# Substitutions in a minibinder against acetolactate synthase

The starting design was a 75-residue minibinder aimed at acetolactate synthase from a Deltaproteobacteria bacterium.

Target sequence: MEAIYENPEKPRPHLVSILVENRPGVLARVAALFSARGYNIEGLTAAHAEGPQRSRITCITMGDSQTMERIVKQLRNLVDVIGVSHGPLESSRILGREMLLVRLAGQGQMRELLEVARKFKARVISRSPGWILIEATGPGPRLASFLKALEPYGVEEVARSGPVVMPGHRRKATPNPKLARQAKAFREQASQRGLSKKQSERSE

Starting binder: SKIEIETEYFSKIVDTRSEAQDAGFEALENFARKNNLERITDPRTSYSASFELEKDEETGKWRVRAQAVITKIVN

A model of the two together, with the target as the first chain:
């Protein structure tokens, strides 16, 4: 009973997914918002989304509920932002995956290193005299455990994609008439073509 | 089909988290500009970029690691 209004909500990790028009300046405007307001992020990924003119910016930021609502509201007002989704990362309903690339020296301990990689279902991507490059994918906590297990073997470089996430269940879409129109047009075109799986297979 | 992959990498150690975060955003902007990614309209070309921040607990300094990967599918 006493918790809701009298306890400040503790900051916790939130996932933010920002769908944007892929135009010059959009990332800079997102960056300026985070910098000017002092919002901290743990990491950020930007990649093309549905179609070549769209990108999705995904990040994890620390905040309480009031801070997150303010961040989301401010993001939605930016030029070229189509829509913003967010939610607490600790929720068991979030499907988050990340890719990790790790370069290691691998000297004198290669057999043990490869055993660790096998236990985490990691893949050797490249191997040269003096170093080895390993890829792993999975939930963030699993990748953190993998990195910790690799520390004895001389980690030289780490590249992380940042999390790609979506809710573990269907959720109500953020209201955005422009996005809704575009999604409708895309579905209608795909249905008309009979879903271009055959066309994709020609490329293979 | 054949996949062509181009990569960019940036790493820097700075004194504060705020400096590391700013450097991460700047690196991503530089990757995009260097690779003309805002002009890529081919649906068989994808761009992804990311940065991550890490504190060195022993020195108290911050490291940013940023990368971009351009994947092109060629028939």
């Amino acid at each position: 009973m006493e918790a809701i209004y009298e306890n400040p909500e503790k900051p916790r990790p939130h996932l933010v997914s920002i769908l944007v028009e892929n135009r010059p300046g959009v990332l800079a405007r997102v960056a300026a918002l985070f910098s000017a307001r002092g919002y901290n992020i743990e990491g950020l990924t930007a990649a093309h989304a549905e179609g070549p003119q769209r990108s999705r910016i995904t990040c994890i930021t620390m905040g309480d509920s009031q801070t997150m609502e303010r961040i989301v509201k401010q993001l939605r007002n930016l030029v070229d932002v189509i829509g913003v989704s967010h939610g607490p990362l600790e929720s068991s309903r979030i499907l988050g995956r990340e890719m990790l690339l790790v370069r290691l020296a691998g000297q004198g301990q290669m057999r043990e290193l490869l055993e660790v990689a096998r236990k985490f279902k990691a893949r050797v991507i490249s191997r040269s005299p003096g170093w080895i490059l390993i890829e792993a994918t999975g939930p963030g906590p699993r990748l953190a455990s993998f990195l910790k297990a690799l520390e004895p073997y001389g980690v030289e470089e780490v590249a992380r994609s940042g999390p790609v996430v979506m809710p573990g269940h269907r959720r109500k879409a953020t209201p955005n008439p422009k996005l809704a129109r575009q999604a409708k047009a895309f579905r209608e075109q795909a249905s008309q073509r009979g879903l271009s799986k055959k066309q994709s297979e020609r490329s293979e | 089909s054949k996949i062509e992959i181009e990569t960019e990498y940036f790493s820097k150690i700075v004194d504060t988290r705020s400096e590391a975060q700013d450097a991460g955003f700047e690196a991503l902007e530089n990757f995009a500009r260097k690779n003309n990614l805002e002009r890529i309209t081919d649906p068989r070309t994808s761009y992804s970029a990311s940065f991550e921040l890490e504190k060195d607990e022993e020195t108290g300094k911050w490291r940013v690691r940023a990368q971009a990967v351009i994947t092109k599918i060629v028939n």

The binder's first helix lay against the target, nesting F25 among the target's A31, F34, I41 and L44. Its second strand paired with the target strand running from L44 to H48, while a binder loop reached the target's P24. All structures and outcomes here came from a computational model and remain unverified by experiment.

Each mutant was built on the running best, initially the starting design, and compared with it.

## L28V + Y47F + S48V + F51T

Binder L28 grazed the target's L27 and L44, and S48 rested on target A47. Y47 and F51 made backbone hydrogen bonds with target H48 and L44, respectively, and F51 also covered target I41.

These substitutions made the binder far less sticky in the prediction and were dropped. The model could not place it reliably. Shrinking F51 may have removed important hydrophobic contact, though it was not tested separately.

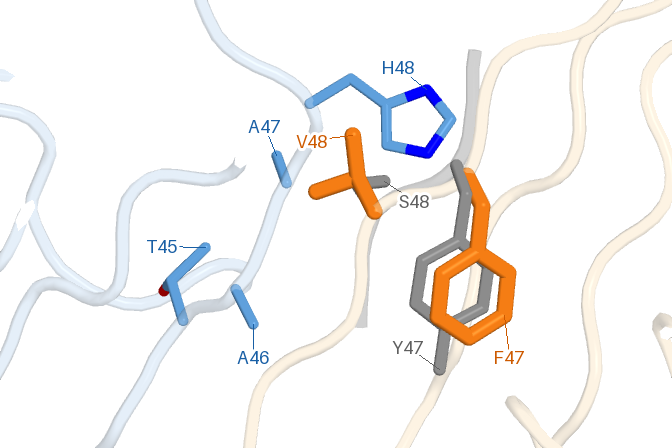
S48V and Y47F, laid onto the earlier pose near target T45 to H48, with old side chains gray, new ones orange and target residues blue. Each close-up shows one of several predicted models, with close polar atoms joined by dashes; the text counts only contacts that most of the models share.

## E38D + I40T + P43A + L53F

Binder E38 touched target P24, I40 brushed target P52, and L53 skimmed target I41 and E42. P43 had no steady partner.

Predicted binding stayed about level, so the starting design remained. In a shifted pose, D38, T40 and F53 kept similar contacts, while A43 reached target P52. These mostly light contacts apparently tolerated change.

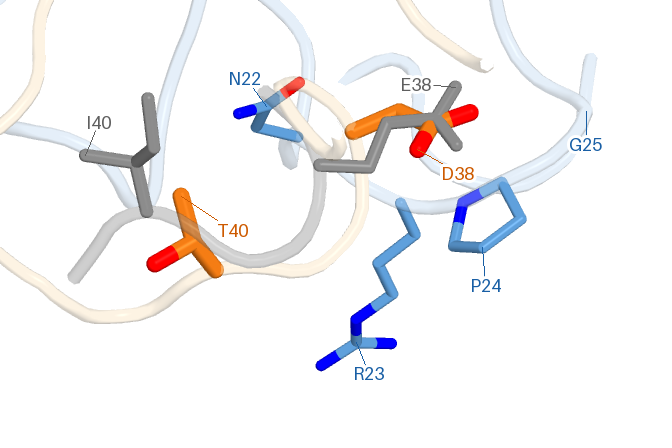
E38D and I40T, with target N22, R23, P24 and G25.

## E52L

Binder E52 lay against the target's R160.

The computed effect on binding was neutral, and the substitution was not kept. The pose shifted, with leucine still against R160, suggesting that this contact did not require a negative charge.

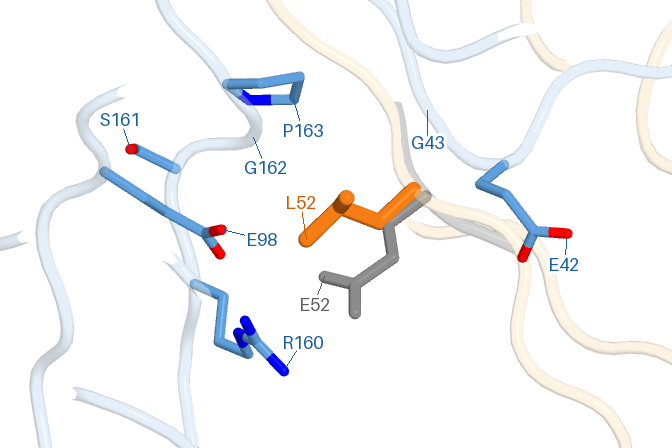
E52L, with target residues including E42, E98 and R160.

## Y9H + R17H + A49Q + V69T

Binder R17 touched target N40, hydrogen-bonded to the backbone of target I41 and formed a salt bridge with target E42. A49 paired with target A46 through its backbone. Y9 and V69 had no lasting target contact.

The modelled interaction gained strength, and this mutant became the running best. The pose shifted. H17 kept the N40 and I41 contacts without the salt bridge, Q49 kept the pairing, and H9 and T69 stayed off the interface. The salt bridge seemed dispensable, but these contacts did not explain the gain.

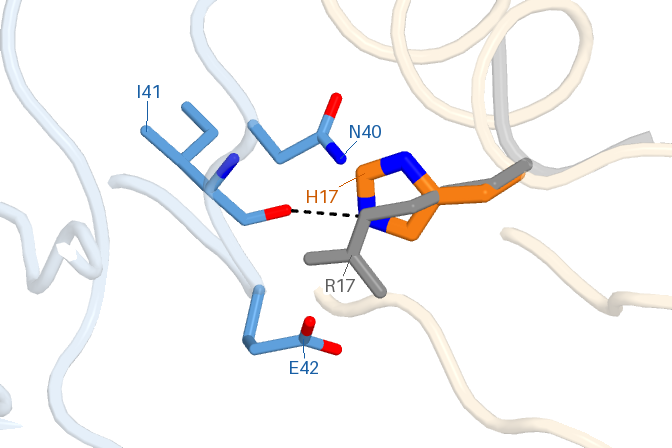
R17H, with target N40, I41 and E42.

## F25H

Binder F25 occupied the hydrophobic patch formed by target A31, F34, I41 and L44.

The mutant was predicted to bind more loosely and was discarded. The binder adopted a different pose, with H25 against target S35 instead. A smaller, more polar ring probably suited the nonpolar patch poorly.

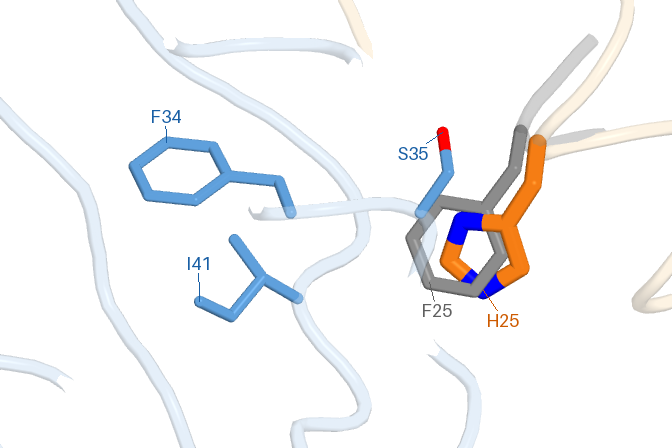
F25H, with the old binder laid onto the new pose near target F34, S35 and I41.

## H17Y + I40W + D42L + Q49W

Binder H17 held target N40 and I41, I40 now leaned on target H48, D42 grazed target P52, and Q49 paired with target A46.

In the model, the binder became far less sticky, and the set was rejected. No dependable pose emerged. Three bulkier aromatic side chains may have crowded the interface, but none could be singled out.

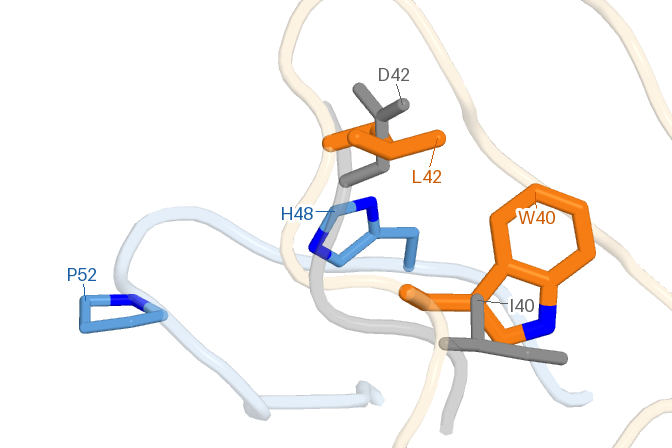
I40W and D42L, with target H48 and P52.

## S11V

Binder S11, in the first strand, made no steady contact with the target.

Valine raised predicted binding and was carried forward. It made no steady contact either, so the benefit was presumably indirect. Valine favors β-strands and may have steadied the binder's own sheet.

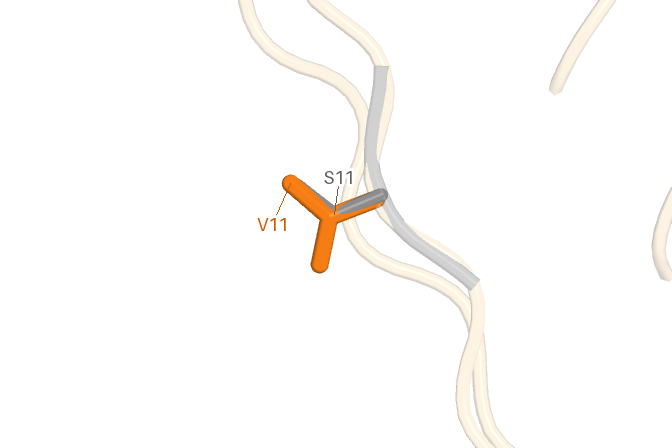
S11V, with the old binder laid onto the new pose and no target residue near enough to draw.

## N36Q + L37R + I40L + Q49S

Binder L37 made a backbone hydrogen bond to target N22, I40 touched target H48, and Q49 paired with target A46. N36 had no regular partner.

The computed effect was unfavorable, leaving the running best unchanged. S49 kept its pairing, Q36 brushed target P24, and L40 moved to target N22, R23 and P24. Binder R39 gained hydrogen bonds, but R37 lost contact and E38 let go of target R23, P24 and G25. The rearranged loop apparently gave up more than it gained.

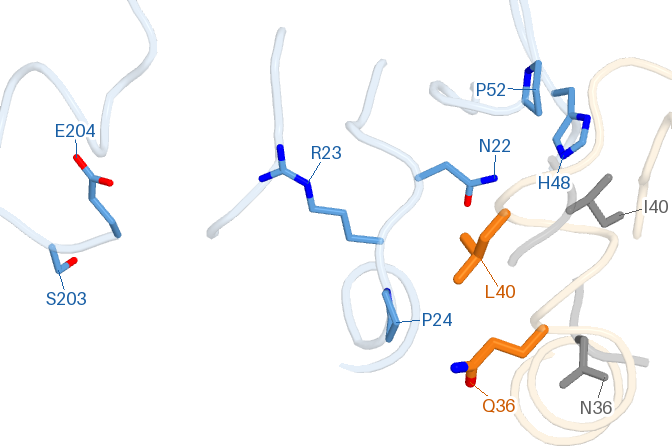
I40L and N36Q, with target residues including N22, R23, P24, H48 and P52.

## Q21M + K34H + R39L + Q67W

Binder Q21 hydrogen-bonded to the backbone of target Y39 and I41. R39 rested on target P24, Q67 grazed target R160, and K34 had no steady partner.

The modelled interaction lost a great deal of strength, and the mutant was set aside. M21 touched target F34 and I41 but could not replace the amide's hydrogen bonds. L39 only skimmed P24, and binder L37 and E38 lost hydrogen bonds. These losses probably outweighed W67's new contacts with target R160 and S161.

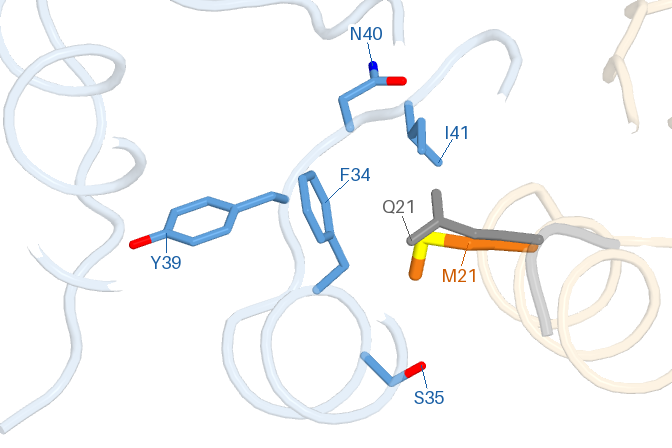
Q21M, with target F34, S35, Y39, N40 and I41.

## L53V

Binder L53 now lay against target E42 and paired with its backbone.

Looser binding was predicted, so leucine stayed. Valine preserved the pairing but lost the side-chain contact, and binder E38, R39 and F51 each lost a contact too. The shorter, β-branched side chain may have changed how the binder sat.

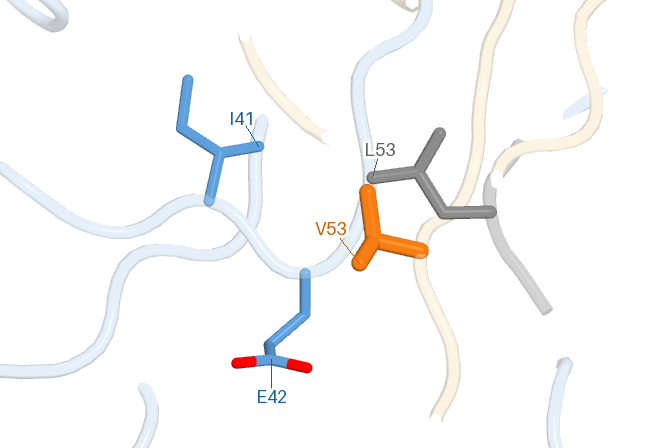
L53V, with target I41 and E42.

## N35G + I40V + S48V + K72F

Binder I40 touched target H48, and S48 touched target A47. N35 and K72 had no steady partners.

The substitutions left the binder less sticky in the model and were not adopted. V48 kept its contact, but V40 only brushed target H48 and P52, and binder L37 and E38 lost hydrogen bonds. A smaller residue at 40, or a flexible glycine at the helix end, could have loosened the loop.

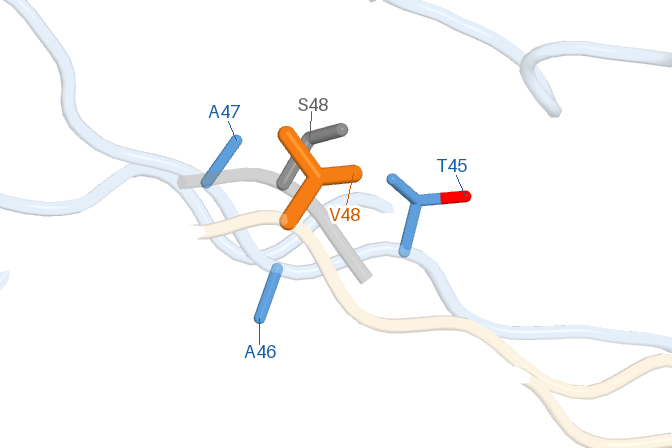
S48V, with target T45, A46 and A47.

## F25W + N36T + Q49W + E52K

Binder F25 filled the hydrophobic patch, Q49 paired with target A46, and E52 touched target R160 near the like-charged target E98. N36 had no steady contact.

Predicted binding fell sharply, and the running best stood. W25 reached target L27 and V30 but left F34, W49 kept its pairing, and K52 abandoned R160. Binder L37 and E38 also lost contacts. An oversized ring or repulsion between lysine and arginine might have contributed.

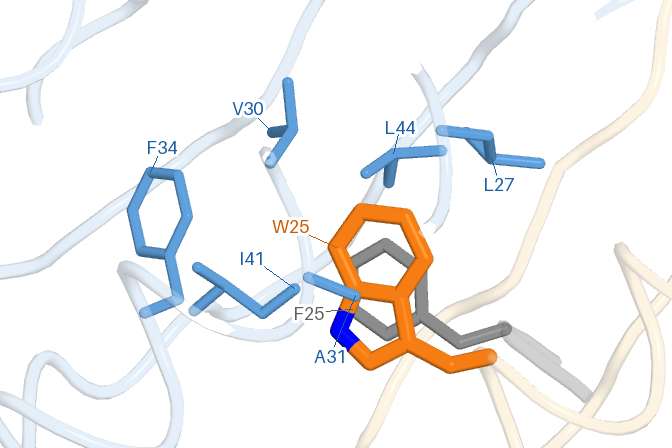
F25W, with target L27, V30, A31, F34, I41 and L44.

## E38S

Binder E38 lay along target R23 and P24 and hydrogen-bonded to the backbone of target G25 and L27.

The computed effect was unfavorable, so glutamate was retained. Serine kept only the P24 contact, and neighboring L37 and R39 lost their hold. Glutamate's reach and charge probably suited the backbone NH groups at the start of this target helix.

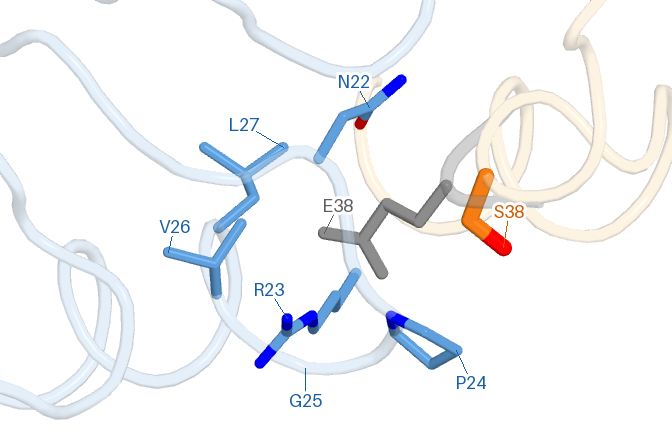
E38S, with target N22 to L27.

## F51P

Binder F51 covered target I41, G43 and L44 and paired with the backbone of L44.

The modelled interaction weakened greatly, and proline was rejected. No reliable pose was found. Proline lacks both the aromatic ring and a backbone NH, so it probably disrupted packing and strand pairing together.

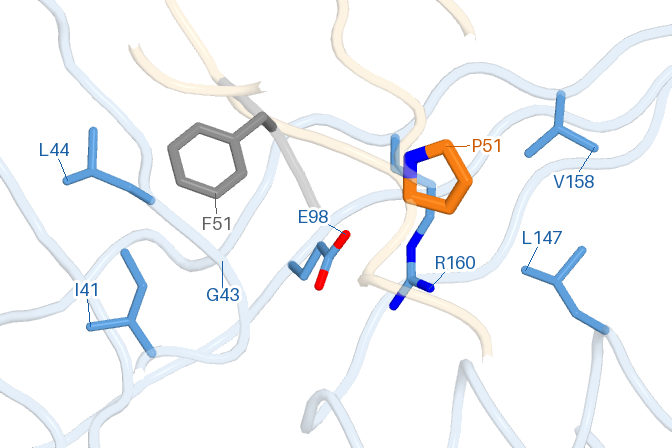
F51P, laid onto the earlier pose, with target residues including I41, G43 and L44.

## T7E + E29I + E52L + A68L

Binder E29 rested on target L27 and A28, while E52 touched target R160 close to target E98. T7 and A68 had no steady target contacts.

The mutant was predicted to bind more tightly and became the running best. I29 and L52 kept the same partners, and E7 and L68 stayed off the interface. Isoleucine plausibly suited its nonpolar neighbors, while leucine removed a charge near E98. However, E52L alone had been neutral in the starting design, so the credit could not be assigned.

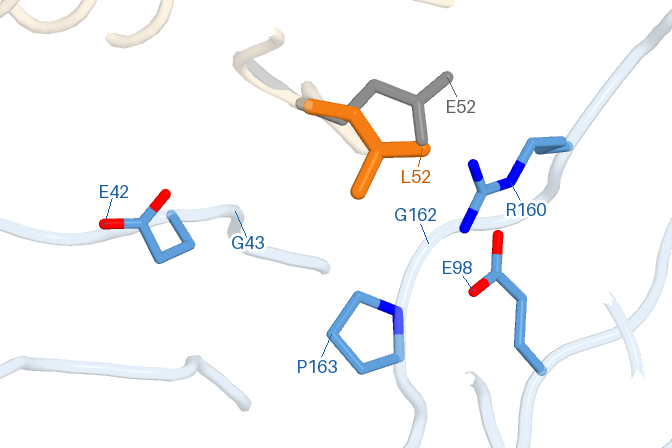
E52L, with target residues including E42, E98 and R160.

## E38D + S48V + S50Q + F51M

Binder E38 now hydrogen-bonded to the backbone of target G25, V26 and L27. S48 skimmed the target strand, S50 touched target T45, and F51 covered target I41, G43 and L44.

The model made this binder less sticky, and it was dropped. Q50 gained a hydrogen bond to target R160, but M51 lost G43 and the shorter D38 lost its hydrogen bonds. E38D may have been tolerated earlier because the starting pose lacked those bonds.

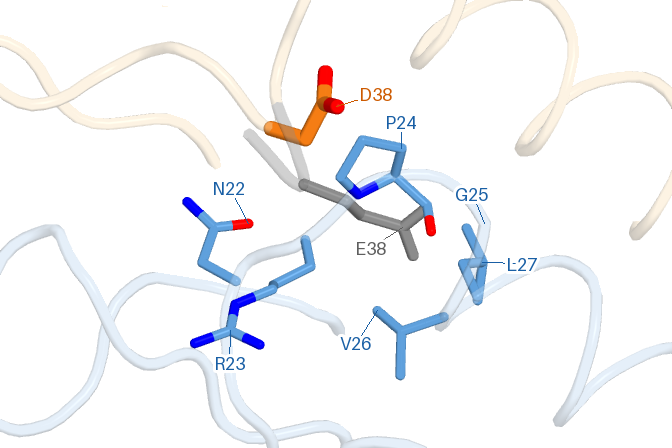
E38D, with target N22 to L27.

## D22E + R39A + S50G + L53Y

Binder D22 hydrogen-bonded to target S35, R39 touched target P24, S50 touched target T45, and L53 paired with target E42.

Predicted binding dropped steeply, and the set was discarded. E22 and A39 lost contact, G50 only grazed the target strand, and Y53 traded its pairing for a hydrogen bond to target I41. Losses spread across helix, loop and strand probably added up.

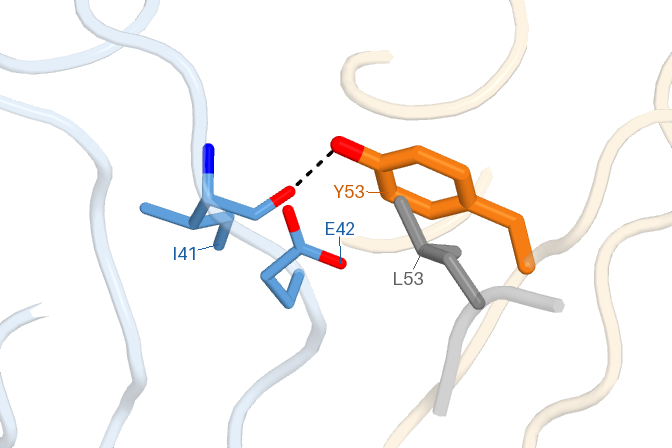
L53Y, with target I41 and E42.

## What the target wants from a binder

The best design combined Y9H + R17H + A49Q + V69T, then S11V, then T7E + E29I + E52L + A68L. It was predicted to bind far better than the start, with a confidently modelled interface.

Final binder: SKIEIEEEHFVKIVDTHSEAQDAGFEALINFARKNNLERITDPRTSYSQSFLLEKDEETGKWRVRAQLTITKIVN

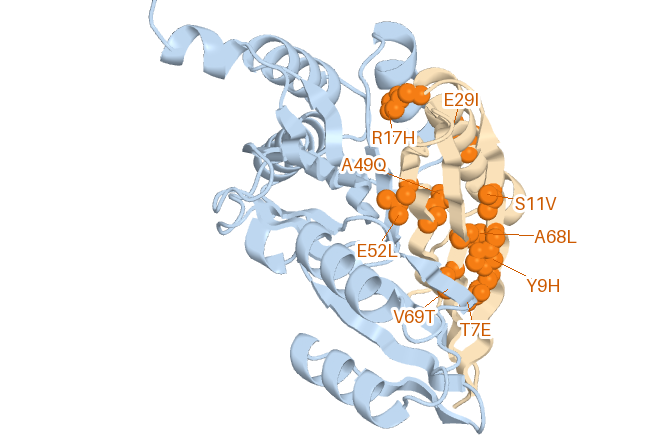
The final complex, with the target pale blue, the binder pale orange and side chains that differ from the start as orange spheres.

On the binder's helix, the predictions favored phenylalanine at 25 for the target's hydrophobic patch. Around it, the best design used hydrogen-bonding H17, Q21 and D22, and nonpolar I29 against target L27 and A28. In the loop, a long acidic side chain at 38 was favored for reaching the target backbone from G25 to L27, supported by L37, R39 and I40.

Along the binder's strand, the predictions favored intact backbone pairing at 47, 49, 51 and 53, with phenylalanine at 51 and leucine at 53. Leucine also fitted at 52, and valine at 11 helped from outside the interface.

Single substitutions argued against histidine at 25, serine at 38, proline at 51 and valine at 53. Combined ones suggested, less firmly, avoiding tryptophan at 25 or 49, valine at 48, and changes that pulled the binder's loop away from target N22 to L27.